# Binder substitutions against a HIRAN domain-containing protein

A phenylalanine projecting from a helix marked the site on the target, a HIRAN domain-containing protein from Sphingomonadales. The site also took in neighboring loops and an aspartate-rich C-terminal tail, and the starting design, an 86-residue minibinder, met it with two helices. All complexes described here were modeled, and the binding outcomes were predicted from them rather than measured.

Target sequence: MPRELSLAVVGAQYPNKRGPTRAFGIAMCRPGDPIELRPEPKNPADERAVAVFTADNIQIGYITAERAPYIGGIIKAGREVRTIFQAPTQWGAIVRCAFDGASPSLPARRPAAAPADFDDIDQTPPAGWDI

Starting binder sequence: DENLTPEEREERKAQLKEDLKNAIEFYKEQFETFIERVKEAYEEFKKAKDKEEGKKELKRKVWRAYQRFLRKIRRITEFLPERHFQ

Predicted starting complex, target first:
């Protein structure tokens, strides 16, 4: 049976090694935007850590240490997890997850920016694109 | 804004500068992603047995990669004005 839950994302105050800051990535998000959860099994500080990324490949933080083993275990087991941005917080963000093919829903949804899913753009190249 | 104190004007200017720095980093990463997709499509084309079909597929993949890149850039060009000028 599908379940939904919200998860806290923390660590937005820490820098990314390169690219935009975590705070900037959060500021660009709208409710409902796709989010990717990336387990880090080779993280020497915490092998159960789960990093959180925007659809633009900007890390915005980590799932809390309390909840990371749960969600990371589901992902490692190969179960489908769909995640969306819910809201910013003082220390990061809240994301909303649904499982096993379900789509997550927002409790107080606002109009969101269109998803950044570019696989739906299938257009024949215009004349002059003979590369 | 006409209603800002000198201190508020400096804070907004600092925030804009920081956001522009982040936007440049965003652009660089999206452009690098676009280039990598084009390189991958070209390597696939070089391996194609039917070069006419391979050329059509190459053009389609390059077009799609370019459209993805433009959508990412549109997001940043819309974000900055909404944040700072509206």
């Amino acid at each position: 049976m599908p379940r939904e839950l919200s998860l806290a994302v923390v660590g937005a105050q820490y820098p990314n090694k390169r690219g935009p800051t975590r705070a900037f990535g959060i500021a660009m998000c709208r409710p409902g935007d796709p989010i990717e959860l990336r387990p880090e099994p080779k993280n020497p500080a915490d092998e159960r850590a789960v990093a959180v990324f925007t659809a633009d490949n900007i890390q915005i933080g980590y799932i809390t240490a309390e909840r990371a083993p749960y969600i990371g275990g589901i992902i490692k087991a190969g179960r489908e997890v769909r995640t969306i941005f819910q809201a910013p917080t003082q220390w990061g963000a809240i994301v909303r997850c649904a499982f096993d093919g379900a789509s997550p829903s927002l409790p107080a949804r606002r109009p969101a920016a269109a998803p950044a899913d570019f696989d739906d753009i299938d257009q024949t190249p215009p004349a002059g694109w003979d590369i | 804004d006409e209603n800002l104190t000198p201190e508020e004007r400096e804070e907004r200017k600092a925030q804009l500068k920081e956001d522009l720095k982040n936007a440049i980093e965003f652009y660089k990463e999206q452009f690098e992603t676009f280039i990598e997709r084009v390189k991958e499509a070209y390597e696939e084309f070089k391996k194609a047995k039917d070069k006419e079909e391979g050329k059509k597929e190459l053009k389609r993949k390059v077009w799609r990669a370019y459209q993805r890149f433009l959508r990412k850039i549109r997001r940043i060009t819309e974000f900055l004005p909404e944040r700072h000028f509206q």

In the starting model, binder residues F26, I76 and F79 lay against the hydrophobic patch around target F24 and M28. Binder K72 and R75 paired with target aspartates, and binder W63 rested on the tail. Each candidate carried substitutions in the template, meaning the best binder so far, and was compared with it.

## 1. E11->K

The E11->K candidate ranked higher and became the template. Neither residue at this first-helix position touched the target consistently, so direct contacts did not explain the gain. Elsewhere, binder F26 moved from target P20 to F24, and binder Q30 gained a hydrogen bond to target D56. Added positive charge may have suited the acidic site from a distance.

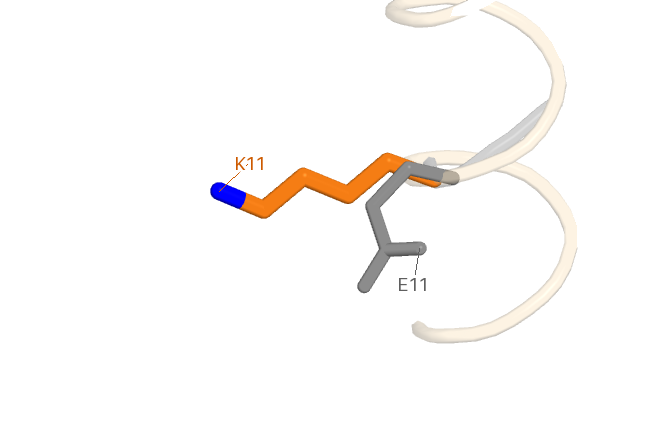
E11->K is shown with the old binder laid onto the new pose, the old side chain gray and the new orange; target residues, blue in other close-ups, were too distant to draw. Throughout, dashed lines are the polar contacts of just the one model drawn; the text goes by what most predictions agree on, which may be fewer bonds.

## 2. R75->S

R75->S gave a far poorer predicted binder. From the second helix, the arginine had formed a salt bridge with target D33 and a hydrogen bond to the backbone of target M28. Serine still touched M28 and hydrogen-bonded to target R30, but was probably too short to replace those anchors.

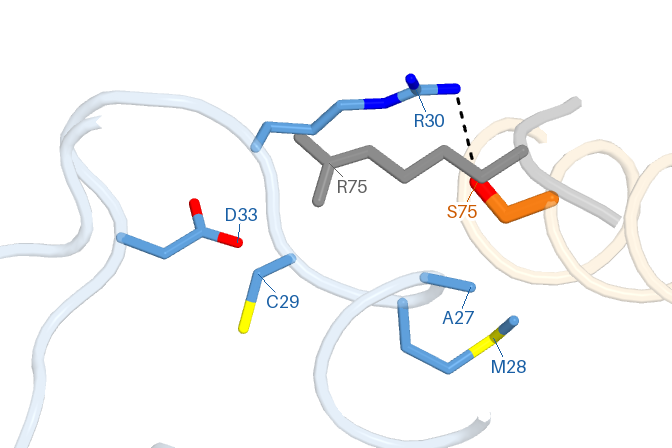
R75->S is shown with target A27, M28, C29, R30 and D33.

## 3. F79->T

With F79->T, the candidate ranked lower. The second-helix phenylalanine had covered target F24, A27 and M28. Threonine kept the latter two and hydrogen-bonded to target R30, which apparently did not make up for the lost aromatic contact with F24.

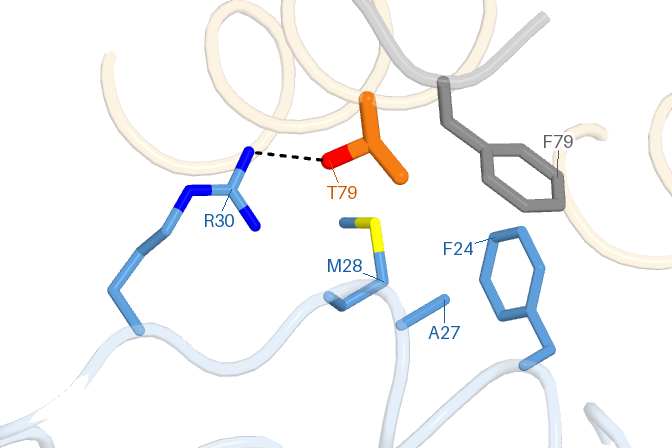
F79->T is shown with target F24, A27, M28 and R30.

## 4. L58->I

L58->I ranked far lower. The leucine, in the second helix, had touched target I131, whereas the candidate could not be placed reliably on the target. Isoleucine branches nearer the backbone and may have disturbed helix packing, but no dependable contacts were available to support this.

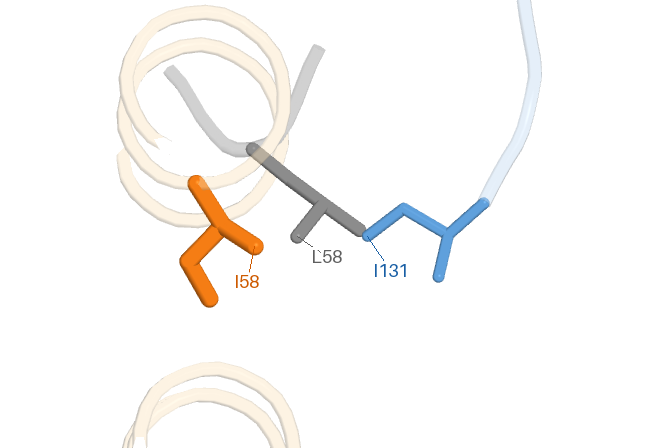
L58->I is shown with target I131.

## 5. F26->K and R64->S

Together, F26->K and R64->S produced a much poorer predicted binder, whose position on the target was uncertain. Binder F26, in the first helix, had nestled among target F24, M28, D56 and I58, while binder R64 had only grazed the tail. Putting a charge into that largely hydrophobic patch was a plausible cause, although neither substitution was tested alone.

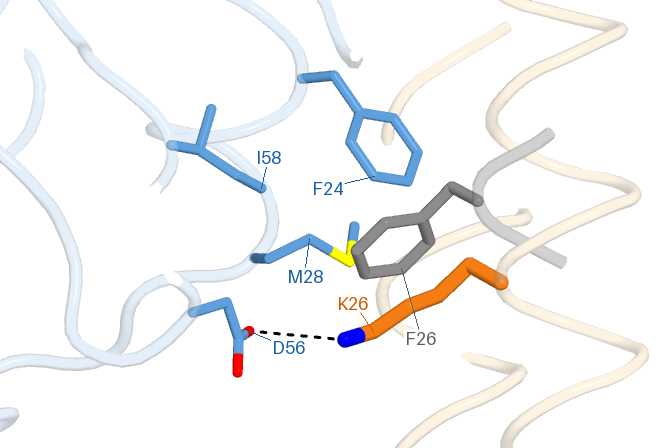
F26->K is shown with target F24, M28, D56 and I58.

## 6. A23->E

The A23->E candidate ranked lower than the template. Both side chains touched target F24, but neighboring binder N22 lost its contact with that ring and its hydrogen bond to the target T21 backbone. A larger, charged residue beside the aromatic ring may have nudged the first helix out of place.

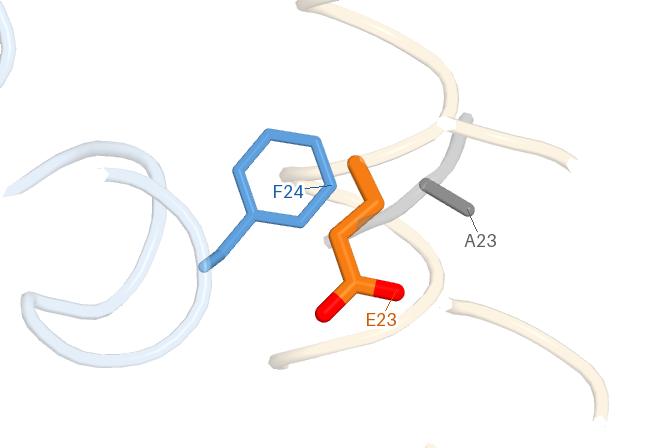
A23->E is shown with target F24.

## 7. R68->E

R68->E left the ranking about the same, and the template was kept. The second-helix arginine had formed a salt bridge with target D119, whereas glutamate made no lasting contact. That bridge therefore seemed to contribute little, as is common for solvent-exposed ion pairs.

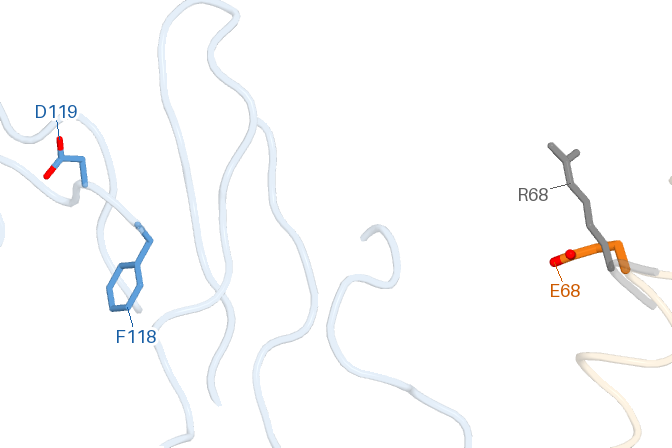
R68->E is shown with target F118 and D119.

## 8. R68->L and R71->K

Combining R68->L with R71->K gave a comparable predicted binder, which was not carried forward. Leucine traded the bridge to target D119 for hydrophobic contact with target F118 and I121. Lysine gave up a hydrogen bond to the target A116 backbone, but touched target D117 and I121 and paired with D120. The tail appeared to accept either arrangement.

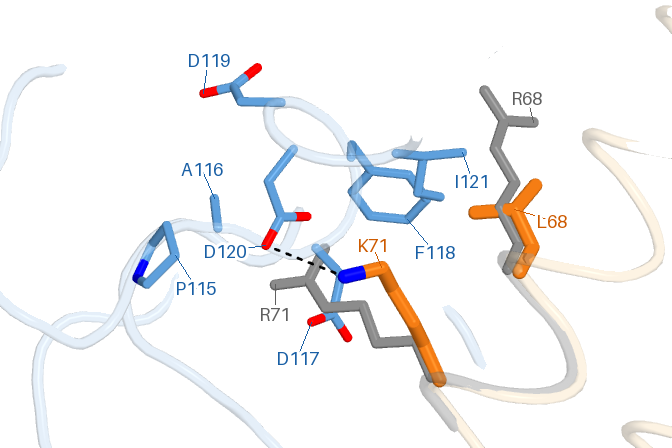
R68->L and R71->K are shown with target residues P115 through I121.

## 9. N22->A and F26->L

The candidate bearing N22->A and F26->L was a poorer predicted binder. Alanine stayed against target P20 and F24, but its side chain could not hydrogen-bond to the target T21 backbone. Leucine reached only target M28, leaving the rest of the phenylalanine's former patch. Either loss on the first helix could have been responsible.

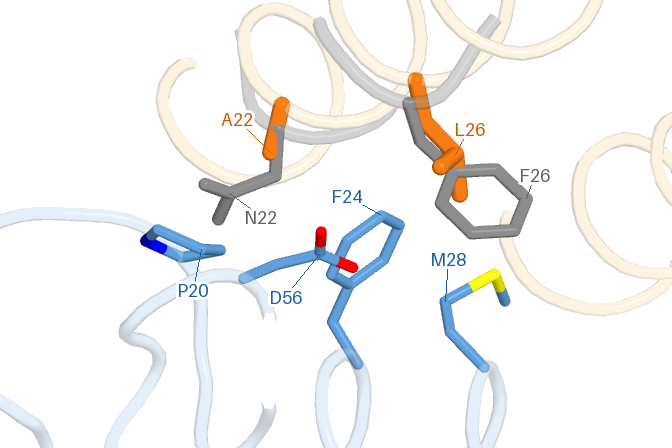
N22->A and F26->L are shown with target P20, F24, M28 and D56, the old binder laid onto the new pose.

## 10. K59->E

After K59->E, the ranking was essentially unchanged and the template stood. The second-helix lysine had touched target I131, while glutamate found no steady partner. The binder shifted, and new contacts, including a salt bridge from binder E29 to target R18, may have offset those it lost.

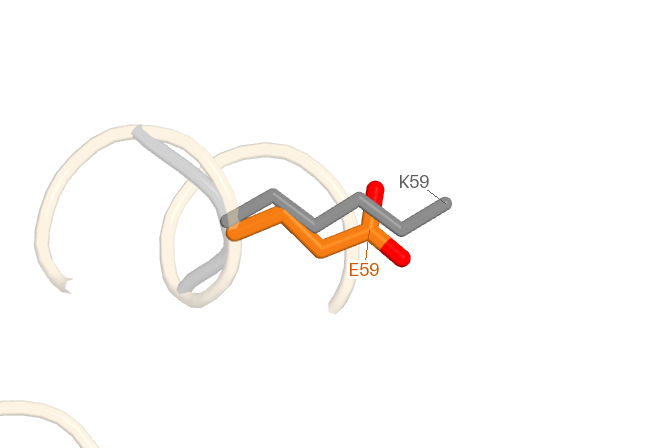
K59->E is shown with the old binder laid onto the new pose and no target residue near enough to draw.

## 11. R68->G and F79->M

The pairing of R68->G and F79->M ranked far lower. Glycine lost the bridge to target D119, and methionine reached target F24 and A27 but not M28. The binder also moved, drawing its W63 away from target P125 and W129. Glycine may have destabilized the second helix, and methionine may have fitted less well than a ring, but their effects could not be separated.

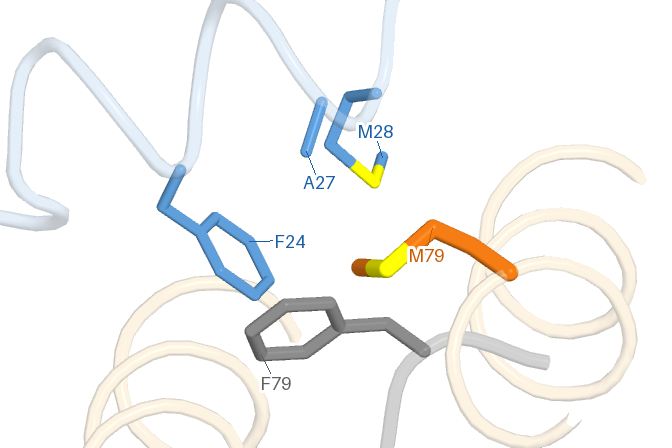
F79->M is shown with target F24, A27 and M28.

## 12. E78->W

A far poorer predicted binder resulted from E78->W. The second-helix glutamate had formed a salt bridge with target R30, whereas tryptophan leaned on target P115. Because target R30 also lay close to binder R75, the glutamate may have been easing the repulsion between the two arginines.

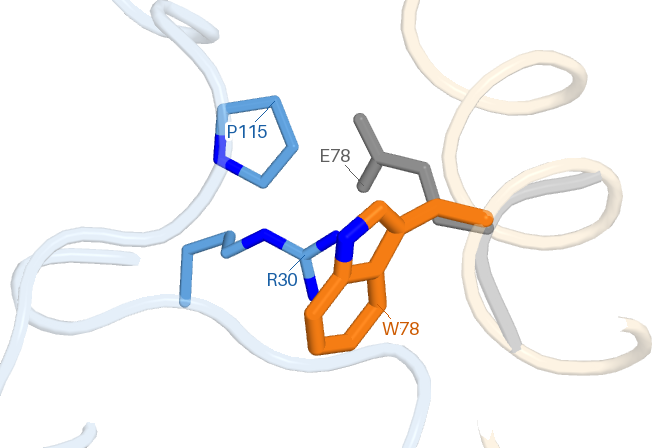
E78->W is shown with target R30 and P115.

## 13. R64->Y

R64->Y ranked about level with the template and was not retained. Where the second-helix arginine had merely brushed target D119 and Q123, tyrosine settled against target I121 and Q123. The extra packing on the tail brought no evident predicted benefit.

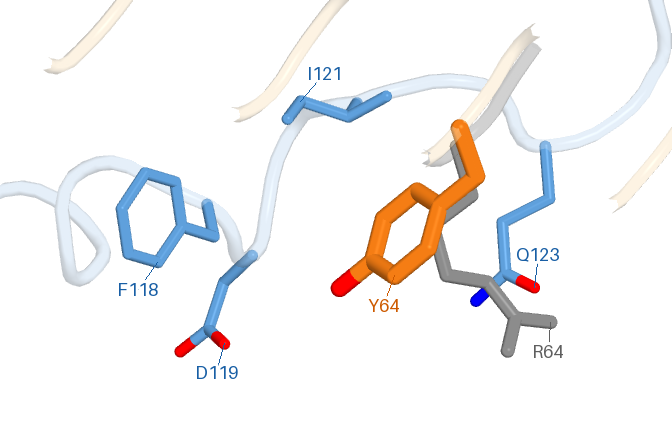
R64->Y is shown with target F118, D119, I121 and Q123.

## 14. W63->Y

W63->Y made no appreciable difference to the ranking, so the template remained. The second-helix tryptophan had lain against target Q123, P125, P126 and W129 and hydrogen-bonded to the D122 backbone. Tyrosine held none of these contacts. As with K59->E, the binder shifted and its E29 paired with target R18, which perhaps compensated.

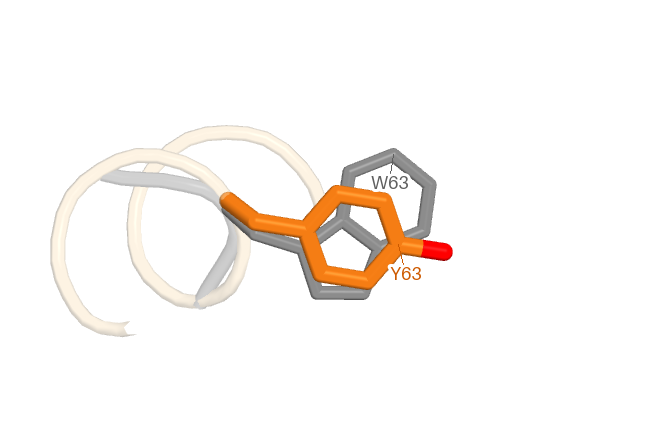
W63->Y is shown with the old binder laid onto the new pose and no target residue near enough to draw.

## 15. Q15->D and F79->H

Q15->D with F79->H yielded a better predicted binder, and both substitutions joined the template. Binder position 15, in the first helix, had no steady target contact before or after. Histidine preserved the contacts with target F24, A27 and M28, suggesting that a more polar flat ring could span the patch that threonine and methionine had only partly covered. Neither substitution could be credited alone, and their own contacts did not explain the gain.

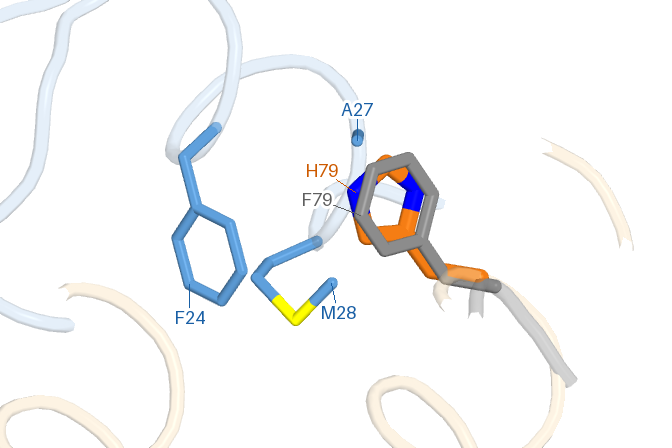
F79->H is shown with target F24, A27 and M28.

## 16. N22->S

The N22->S candidate ranked higher and was adopted. Serine kept the packing against target P20 and F24 and the hydrogen bond to the T21 backbone, while dropping asparagine's additional bond to T21. A compact hydroxyl side chain may have fitted this loop more comfortably, although no new contact accounted for the improvement.

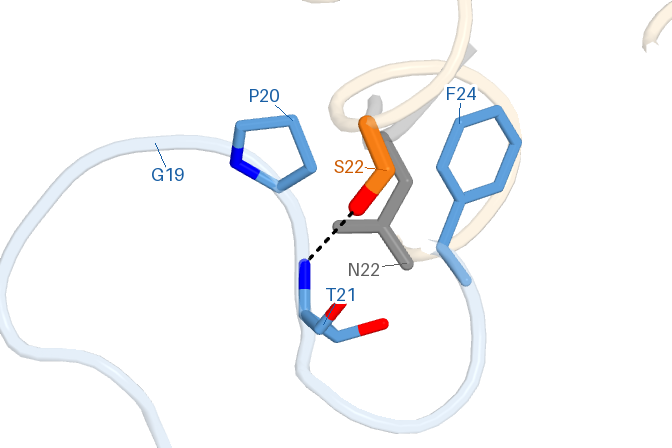
N22->S is shown with target G19, P20, T21 and F24.

## The resulting design and the target's preferences

The best design carried E11->K, Q15->D, N22->S and F79->H. It ranked far higher than the start, and its interface was modeled with confidence.

Final binder sequence: DENLTPEEREKRKADLKEDLKSAIEFYKEQFETFIERVKEAYEEFKKAKDKEEGKKELKRKVWRAYQRFLRKIRRITEHLPERHFQ

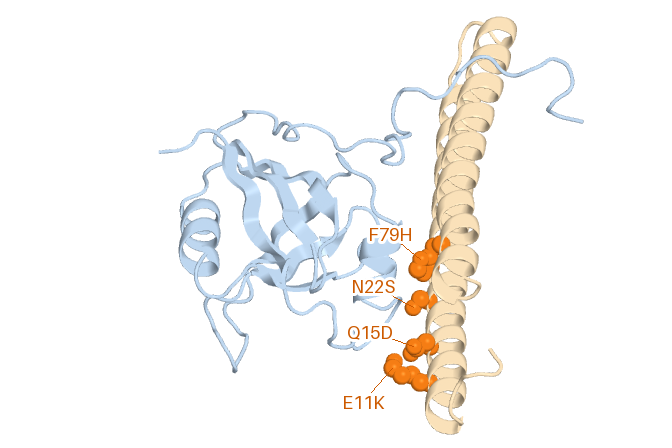
The whole final complex is shown with the target pale blue, the binder pale orange and side chains differing from the start as orange spheres.

The predictions favored a binder that covered target F24 and M28 with flat rings, namely phenylalanine at binder position 26 and histidine or phenylalanine at 79. Beside them, they favored a small hydrogen-bonding side chain at 22, facing the target T21 backbone, and alanine over glutamate at 23. At the charged edge of this patch, they favored binder R75 reaching target D33 and the M28 backbone, with binder E78 pairing with target R30.

Binder positions 59, 63, 64, 68 and 71, which faced the tail, each tolerated some change, although position 58 needed leucine rather than isoleucine. Away from the contact surface, lysine was preferred to glutamate at binder position 11. The predictions argued against shortening binder R75, replacing E78 with a bulky neutral residue or putting threonine at 79. Less certainly, because the evidence came from paired substitutions, they also disfavored lysine or leucine at 26, alanine at 22, methionine at 79 and glycine at 68.